# Side-chain requirements for a minibinder against YqaA

A proline in a short loop between two helices marks the binding site on YqaA, a bacterial membrane protein with a SNARE-associated domain. The binder is a 66-residue miniprotein with two helices. All structures here are predicted, and every outcome is computed from them rather than measured.

Target sequence: MQDIGFEIGGLFLSAFISSTIAPGGSEAVLAYMVAAGHYQVGLLVIVATIGNTLGAMTTWGLGVLAAKKFPVATLLSEKKQKALDVVRKKGIWTLFFTWLPVVGDALCFAGGWLKLPFFQACLIILLGKLGRYAVIAWMFG

Starting binder: SKEIIAKEFEKAIAIHTKALKAYKAIIAAMKKNGGDEDIIAILEFFRFLLEKAIKAHKTILKLVQQ

Backbone model:
């Protein structure tokens, strides 16, 4: 299969899944595609960042929805409760660290739960994720 | 570097497989307890995407190990 749209779409999907559904995978896909050398590295980083950020904003939406359905935060997992505490204490800039494995999804969820300013949060999240994918691309490029 | 990439794929597949089990369990519990129909639909879609992602990552892992 040599369909450029299929391979690029696969990176996008992996990146989306990594921040919404289950962590991991998109870094490996990016590293593989960069090492294979068939595409411009900048394109791969941009695709991964966009997909991952859109996934993060979906997780954000789940946080907004959960806040409506679970009025007591103690019903949330320990990881999500801890993320809420961190975001409460340290503010919107904690979202720069959403690129961190495993804990990053909890931070996005917390941001939505606490209803932080959407566009500011989206930009901060995007910058953090761009940095992570750029480092990975540099390491394998 | 092939070994590093393969190890990362193995880690992702393991995490995704565990997550798939959790998604299936949560969906089943919500259906049993009359959970929100729209939320169930979203989780079913996520489960579907996750199954596809696991298959795709396994395929790529085989290519990396050649």
């Amino acid at each position: 299969m040599q369909d450029i749209g299929f391979e690029i779409g696969g990176l996008f999907l992996s990146a989306f899944i990594s921040s919404t559904i289950a962590p991991g995978g998109s870094e490996a896909v990016l590293a593989y595609m960069v090492a294979a050398g068939h595409y411009q590295v900048g394109l791969l980083v941009i695709v991964a960042t966009i997909g991952n950020t859109l996934g993060a904003m979906t997780t954000w939406g789940l946080g907004v929805l959960a806040a409506k359905k679970f009025p007591v935060a103690t019903l949330l997992s320990e990881k999500k409760q801890k993320a809420l505490d961190v975001v409460r204490k340290k503010g919107i800039w904690t979202l720069f660290f959403t690129w961190l494995p495993v804990v990053g999804d909890a931070l996005c969820f917390a941001g939505g739960w606490l209803k932080l300013p959407f566009f500011q949060a989206c930009l901060i999240i995007l910058l953090g994720k761009l940095g992570r994918y750029a480092v990975i691309a540099w390491m394998f490029g | 570097s092939k070994e590093i990439i393969a190890k990362e794929f193995e880690k992702a597949i393991a995490i995704h497989t565990k997550a798939l089990k959790a998604y299936k369990a949560i969906i089943a519990a919500m259906k049993k307890n009359g959970g929100d129909e729209d939320i169930i639909a979203i989780l079913e879609f996520f489960r579907f995407l996750l199954e596809k992602a696991i298959k795709a990552h396994k395929t790529i892992l085989k290519l990396v190990q050649q």

In the starting model, binder His16 hydrogen-bonds to the target's loop backbone at Ala22, Pro23 and Gly24, while binder Tyr23 bonds to the backbone of target Ile21. Binder His57 bonds to target Ser14, and most other contacts are hydrophobic. Each mutant is made from and compared with the current lead, initially this starting binder.

## The target loop and its flanking helices

Phe9→Val + His57→Trp leaves the design a much weaker predicted binder. In the current lead, Phe9 lies against target Ala28, Val29 and Tyr32, and His57 sits on target Gly25 while bonding to Ser14. The mutant cannot be placed reliably on the target, so lost packing and crowding near the glycine are only possible explanations.

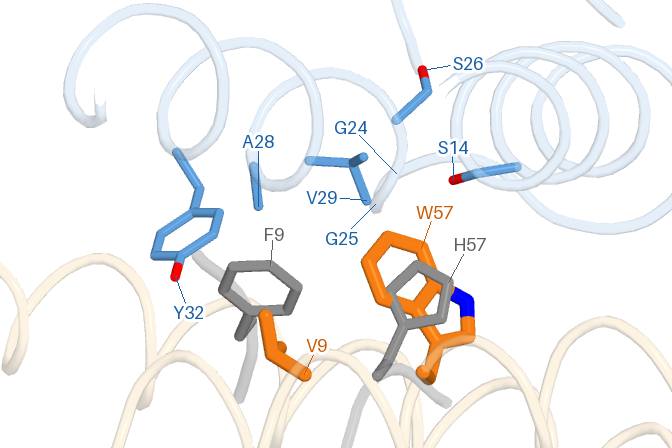
Binder His57→Trp and Phe9→Val near target Ser14, Gly25, Ala28, Val29 and Tyr32, with old side chains gray, new ones orange and target residues blue. The close-ups each come from a single predicted structure, whose polar contacts are dashed; a bond that most other predictions lack is treated as absent in the text.

The Ile5→Trp + Ala53→Lys change seems to hurt predicted binding badly. Binder Ile5 normally meets target Ala31, Tyr32 and Phe140, while Ala53 grazes target Ile17. No dependable complex emerges. Both replacements add bulk and one brings charge to a nonpolar surface, so either could be responsible.

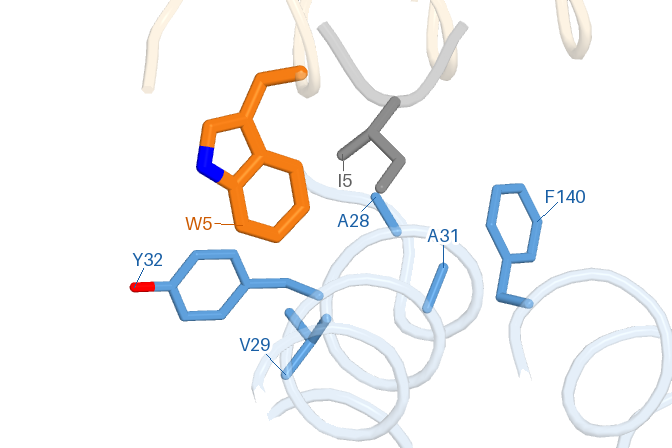
Binder Ile5→Trp beside target Ala31, Tyr32 and Phe140.

For Ala19→Tyr + Ala56→Leu, the prediction is a large improvement, and both replacements are carried forward. Binder Ala19 only skims target Ala22, whereas tyrosine covers Ala22 and Pro23, a sensible pairing since aromatic rings stack well on proline. Binder Leu56 reaches target Phe6 and Gly10, where alanine has no lasting contact. Binder Leu50 and Ala53 also settle onto target Ala22 and Ile17, respectively.

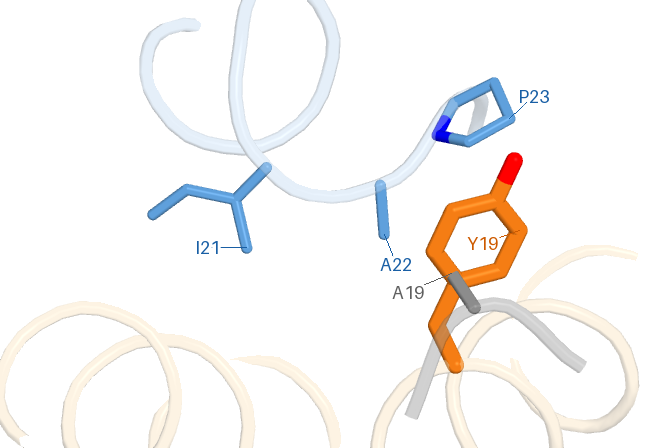
Binder Ala19→Tyr beside target Ile21, Ala22 and Pro23.

Ile5→Val + His57→Leu is predicted to strongly disfavor complex formation. The shorter Val5 loses hold of target Ala31, Tyr32 and Phe140. Leu57 cannot hydrogen-bond to target Ser14 and only brushes Val29. Binder His16 gains packing against target Gly24 but loses its bond to the Ala22 backbone, suggesting that the disturbance spreads to the loop.

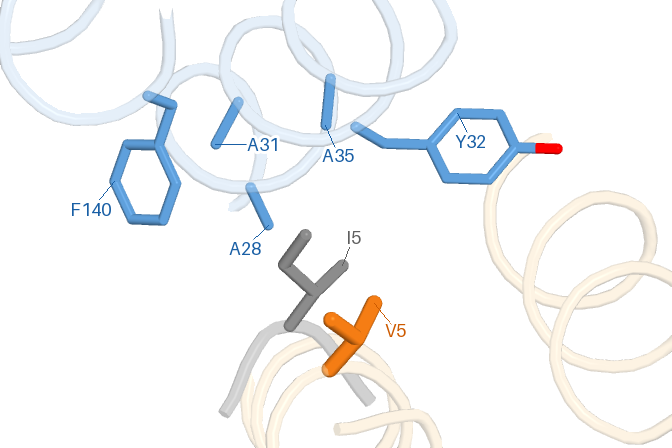
Binder Ile5→Val beside target Ala31, Tyr32 and Phe140.

## The surface around target Ile21 and the interface rim

With Ile5→Val + Leu49→Lys on the binder, computed affinity falls far below that of the current lead. Leu49 ordinarily rests on target Phe16 and Ile21, which offer a lysine no countercharge. The mutant has no trustworthy binding geometry, and the shortened side chain at position 5 may share the blame.

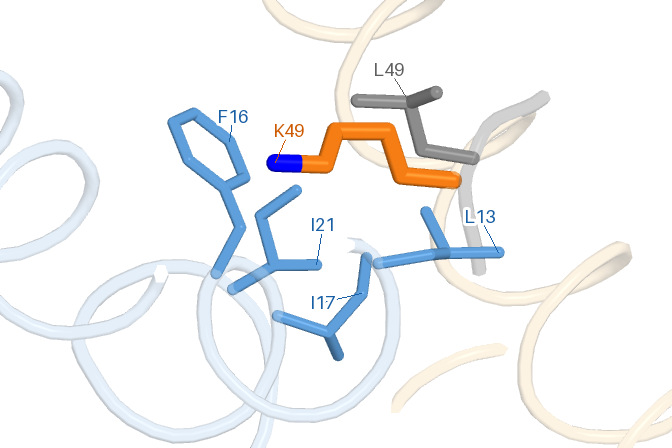
Binder Leu49→Lys, laid onto the earlier design's pose, near target Leu13, Phe16, Ile17 and Ile21.

The Tyr19→Glu + Leu49→Gln mutant loses much of its predicted affinity. It removes the ring lying on target Ala22 and Pro23 and the leucine lying on target Phe16 and Ile21. Its placement is uncertain, but polar side chains plausibly suit these nonpolar patches poorly.

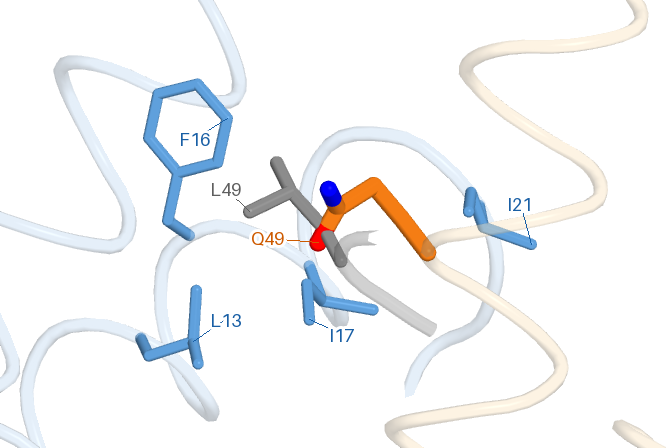
Binder Leu49→Gln near target Leu13, Phe16, Ile17 and Ile21.

Asp38→Glu + Leu63→Lys makes the design a stronger predicted binder, and this mutant becomes the current lead. Neither side chain at binder position 38 holds a steady contact here. Leu63 grazes target Gln2 and Tyr32, and Lys63 grazes only Tyr32. These contacts do not explain the gain.

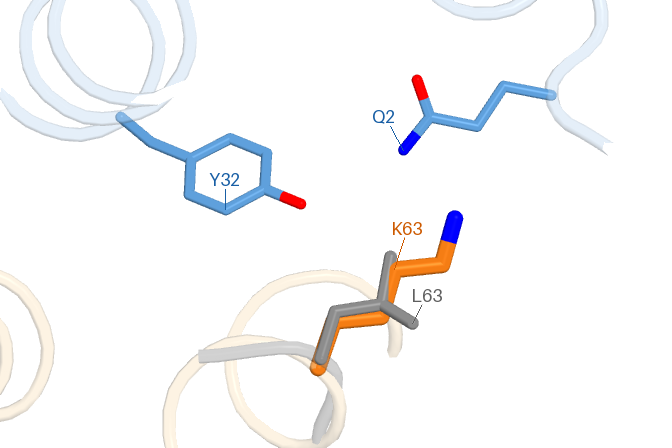
Binder Leu63→Lys near target Gln2 and Tyr32.

## The nonpolar faces at target Ala28 and Ile21

The Phe9→Trp + His57→Ile change appears to hurt modelled binding severely. It enlarges the ring facing target Ala28, Val29 and Tyr32 and removes the hydrogen-bonding partner of target Ser14. Either could matter, but the modelled complex is too uncertain to reveal new contacts.

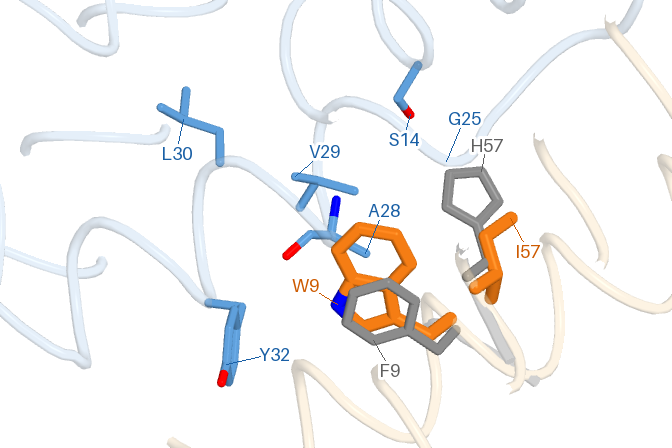
Binder Phe9→Trp and His57→Ile, laid onto the earlier design's pose, near target Ser14, Gly25, Ala28, Val29 and Tyr32.

For Phe9→Asp + Phe46→Gln, the computed result is a setback. Asp9 retains only a glancing contact with target Ala28. Gln46 keeps target Ile21 but gives up Thr58 and Leu62. The bond from binder His57 to target Ser14 also disappears, and a new contact between binder Leu49 and target Leu13 apparently fails to offset these losses.

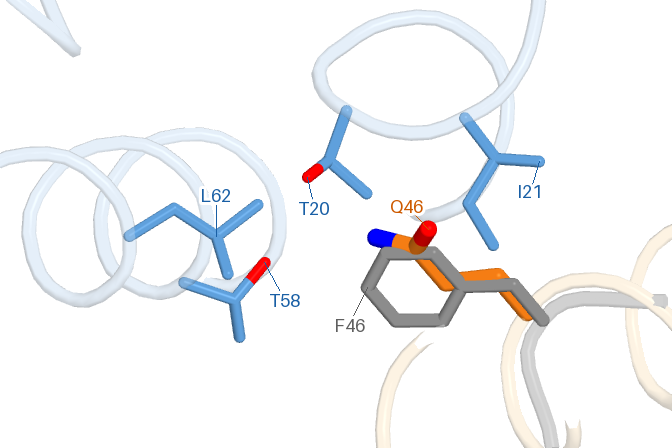
Binder Phe46→Gln beside target Thr20, Ile21, Thr58 and Leu62.

Phe9→Arg + Ala53→Ser is expected to disfavor complex formation by a wide margin. Phe9 and Ala53 both face nonpolar target surface, around Val29 and Ile17 respectively. Burying charged or polar groups there is probably costly, although no reliable arrangement is available to confirm this.

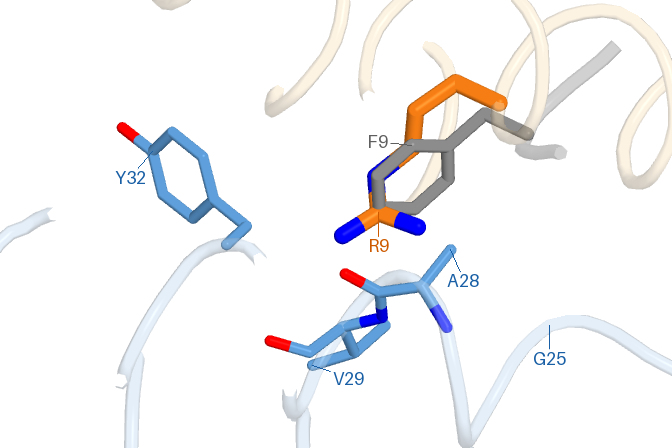
Binder Phe9→Arg near target Gly25, Ala28, Val29 and Tyr32.

With Ala12→Gly + Leu50→Phe, predicted affinity drops steeply relative to the current lead. Binder Ala12 lightly touches target Gly24 and Gly25, and Leu50 fits against target Ile21 and Ala22. The mutant finds no well-defined position on the target. Glycine may loosen the binder's first helix, and phenylalanine may fit poorly beside the loop.

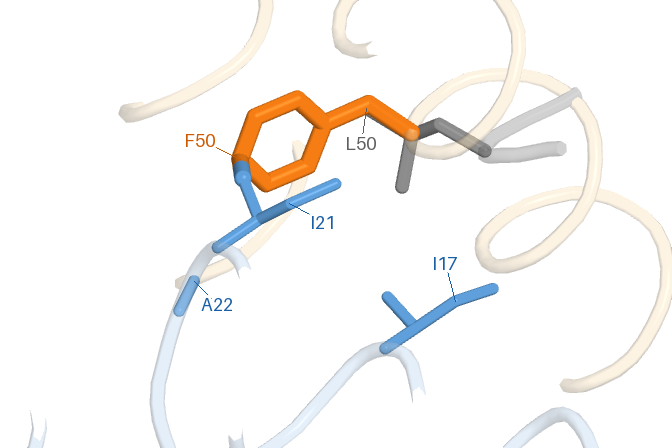
Binder Leu50→Phe near target Ile17, Ile21 and Ala22.

## From target Phe6 and Tyr32 to the loop

The Phe45→Asn + Ile60→Phe mutant gains predicted affinity and becomes the current lead. Ile60 contacts target Val29 and Tyr32, and Phe60 keeps these while extending to Phe6, Glu7 and Met33. Binder Thr59 now meets target Phe6, binder Lys63 forms a salt bridge with target Glu7, and binder His57 packs against target Ser14, although binder Leu49 leaves target Phe16. Position 45 has no steady contact before or after, so the ring spanning two target helices is the likelier cause, though it is not tested alone.

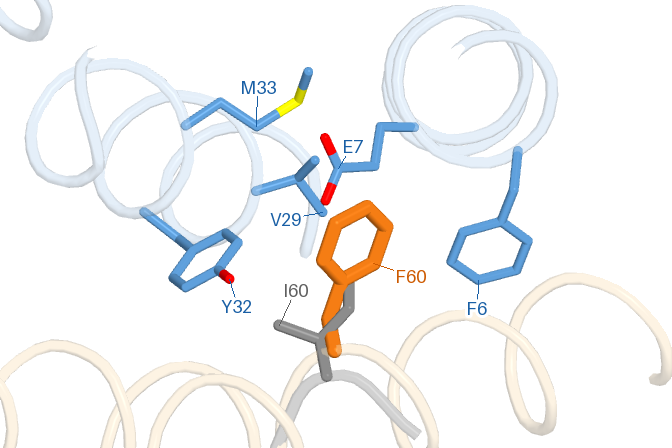
Binder Ile60→Phe among target Phe6, Glu7, Val29, Tyr32 and Met33.

Phe46→Tyr + Leu49→Arg leaves a far weaker binder in the prediction. Tyr46 keeps target Ile21 and Leu62 but loses Thr58. Arg49 adds target Phe16 and Ile17 to the existing Ile21 contact, placing a charged residue among hydrophobic ones. Despite some gains elsewhere, binder Tyr19 leaves target Pro23, binder Leu50 leaves target Ala22, and binder Tyr23 loses its backbone hydrogen bond. Extra contacts seem a poor exchange for this grip on the loop.

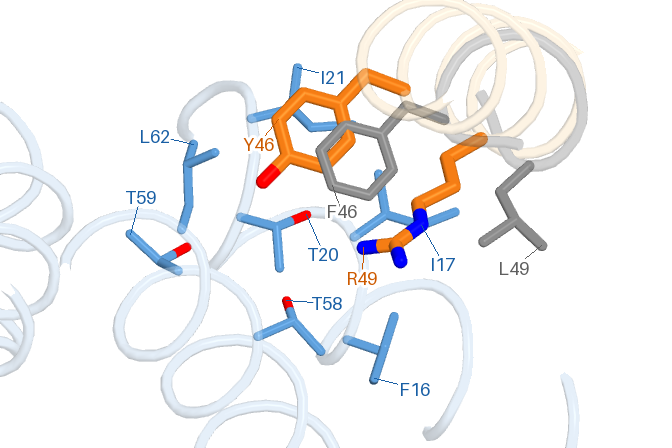
Binder Phe46→Tyr and Leu49→Arg near target Phe16, Ile17, Ile21, Thr58 and Leu62.

The Glu8→Leu + Phe60→Pro change seems to hurt computed binding. Leu8 sits more fully on target Ala28 than glutamate does, but Pro60 retains only target Tyr32 from the ring's broad footprint. Binder Thr59 loses target Phe6, and binder Lys63 loses target Glu7 and Tyr32. Proline may also distort the binder's second helix.

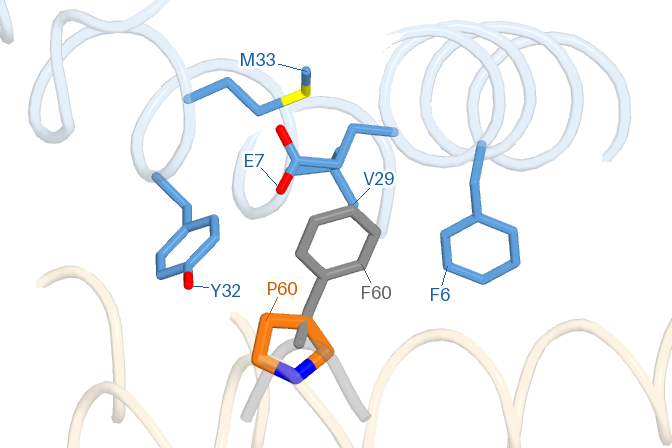
Binder Phe60→Pro among target Phe6, Glu7, Val29, Tyr32 and Met33.

For Met30→Leu + Leu56→Ser, the prediction is a roughly neutral change, and the current lead stays. Binder position 30 has no stable contact in either form. Ser56 keeps target Phe6 but loses Gly10 and Leu13, which binder Phe60 and Ala53 pick up, respectively. This compensation may explain why a small polar residue is tolerated.

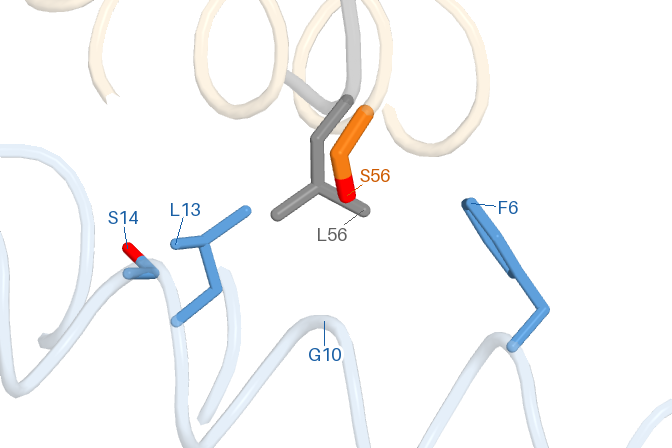
Binder Leu56→Ser near target Phe6, Gly10, Leu13 and Ser14.

Phe9→Trp + Phe60→Trp strongly disfavors complex formation in the model. Trp9 keeps target Ala28 and Val29 and adds Tyr32. Trp60 keeps target Phe6 and Val29 but trades Glu7, Tyr32 and Met33 for Gly10. Binder Lys63 loses its salt bridge, and binder His57 and Thr59 lose packing, suggesting that the larger rings together unsettle their neighbors.

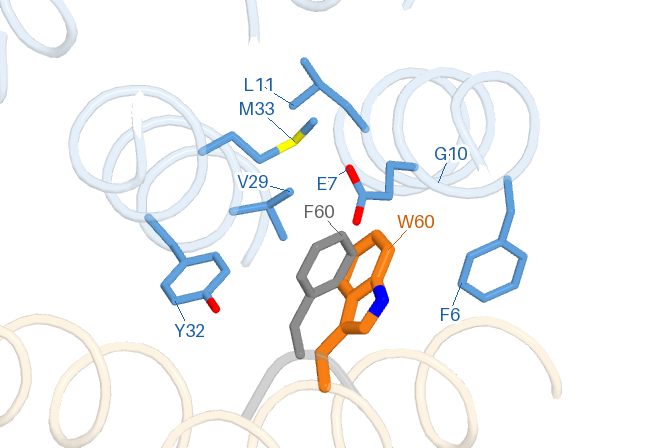
Binder Phe60→Trp among target Phe6, Glu7, Gly10, Val29, Tyr32 and Met33.

With Ile15→Leu + Leu50→Phe, expected affinity decreases relative to the current lead. Leu15 makes only slight contact with target Pro23, where isoleucine packs firmly. Phe50 retains target Ile21 and Ala22, but binder Tyr19 leaves Pro23 and binder Tyr23 loses its bond to the Ile21 backbone, despite new contacts elsewhere. Both mutants carrying Phe50 fare worse, consistent with excess bulk beside the loop.

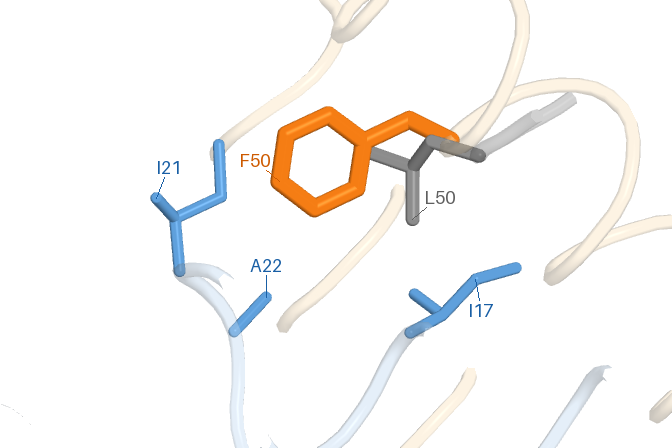
Binder Leu50→Phe beside target Ile17, Ile21 and Ala22.

## The whole interface

The best design overall carries Ala19→Tyr + Asp38→Glu + Phe45→Asn + Ala56→Leu + Ile60→Phe + Leu63→Lys. It is predicted to bind far better than the starting binder, and its interface is modelled with confidence.

Final binder: SKEIIAKEFEKAIAIHTKYLKAYKAIIAAMKKNGGDEEIIAILENFRFLLEKAIKLHKTFLKKVQQ

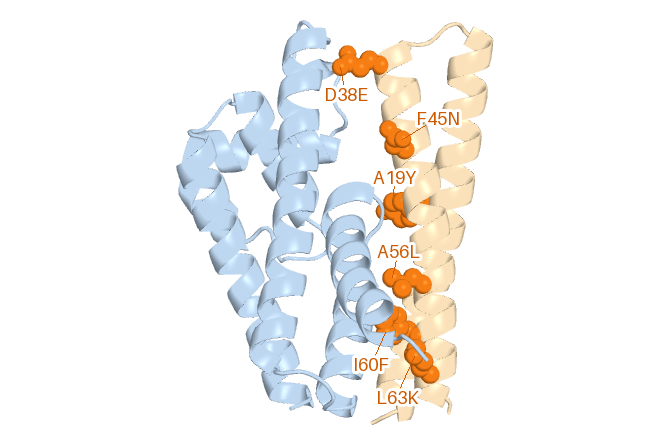
The final complex, with the target pale blue, the binder pale orange and side chains that differ from the start as orange spheres.

Because every mutant carries two replacements, preferences at single positions remain inferences. Around the target's Ile21 to Gly24 segment, the predictions favor nonpolar packing combined with backbone hydrogen bonds. Binder Ile15 and Tyr19 cover target Pro23, and binder Phe46, Leu49 and Leu50 surround target Ile21. Binder His16 and Tyr23 supply the hydrogen bonds, though neither is varied.

On the flanking helices, the favored binder has Ile5 against target Ala31, Tyr32 and Phe140, Phe9 against target Ala28 and Val29, a small Ala53 against target Ile17, and His57 bonded to target Ser14. Phenylalanine at binder position 60 bridges target Phe6 and Tyr32, while position 56 accepts leucine or serine. Charge fits at the rim, where the final model pairs binder Lys63 with target Glu7 and binder Asp36 and Glu38 with target Lys69.

The predictions disfavor mutants that put charged or more polar side chains at binder positions 9, 19, 46, 49 or 53, shorten Ile5 or Phe9, replace His57, or introduce glycine at 12 or proline at 60. They also disfavor those with tryptophan at 5, 9 or 60 or phenylalanine at 50. Overall, they favor hydrophobic side chains sized to cover the target while leaving its hydrogen bonds to the binder intact.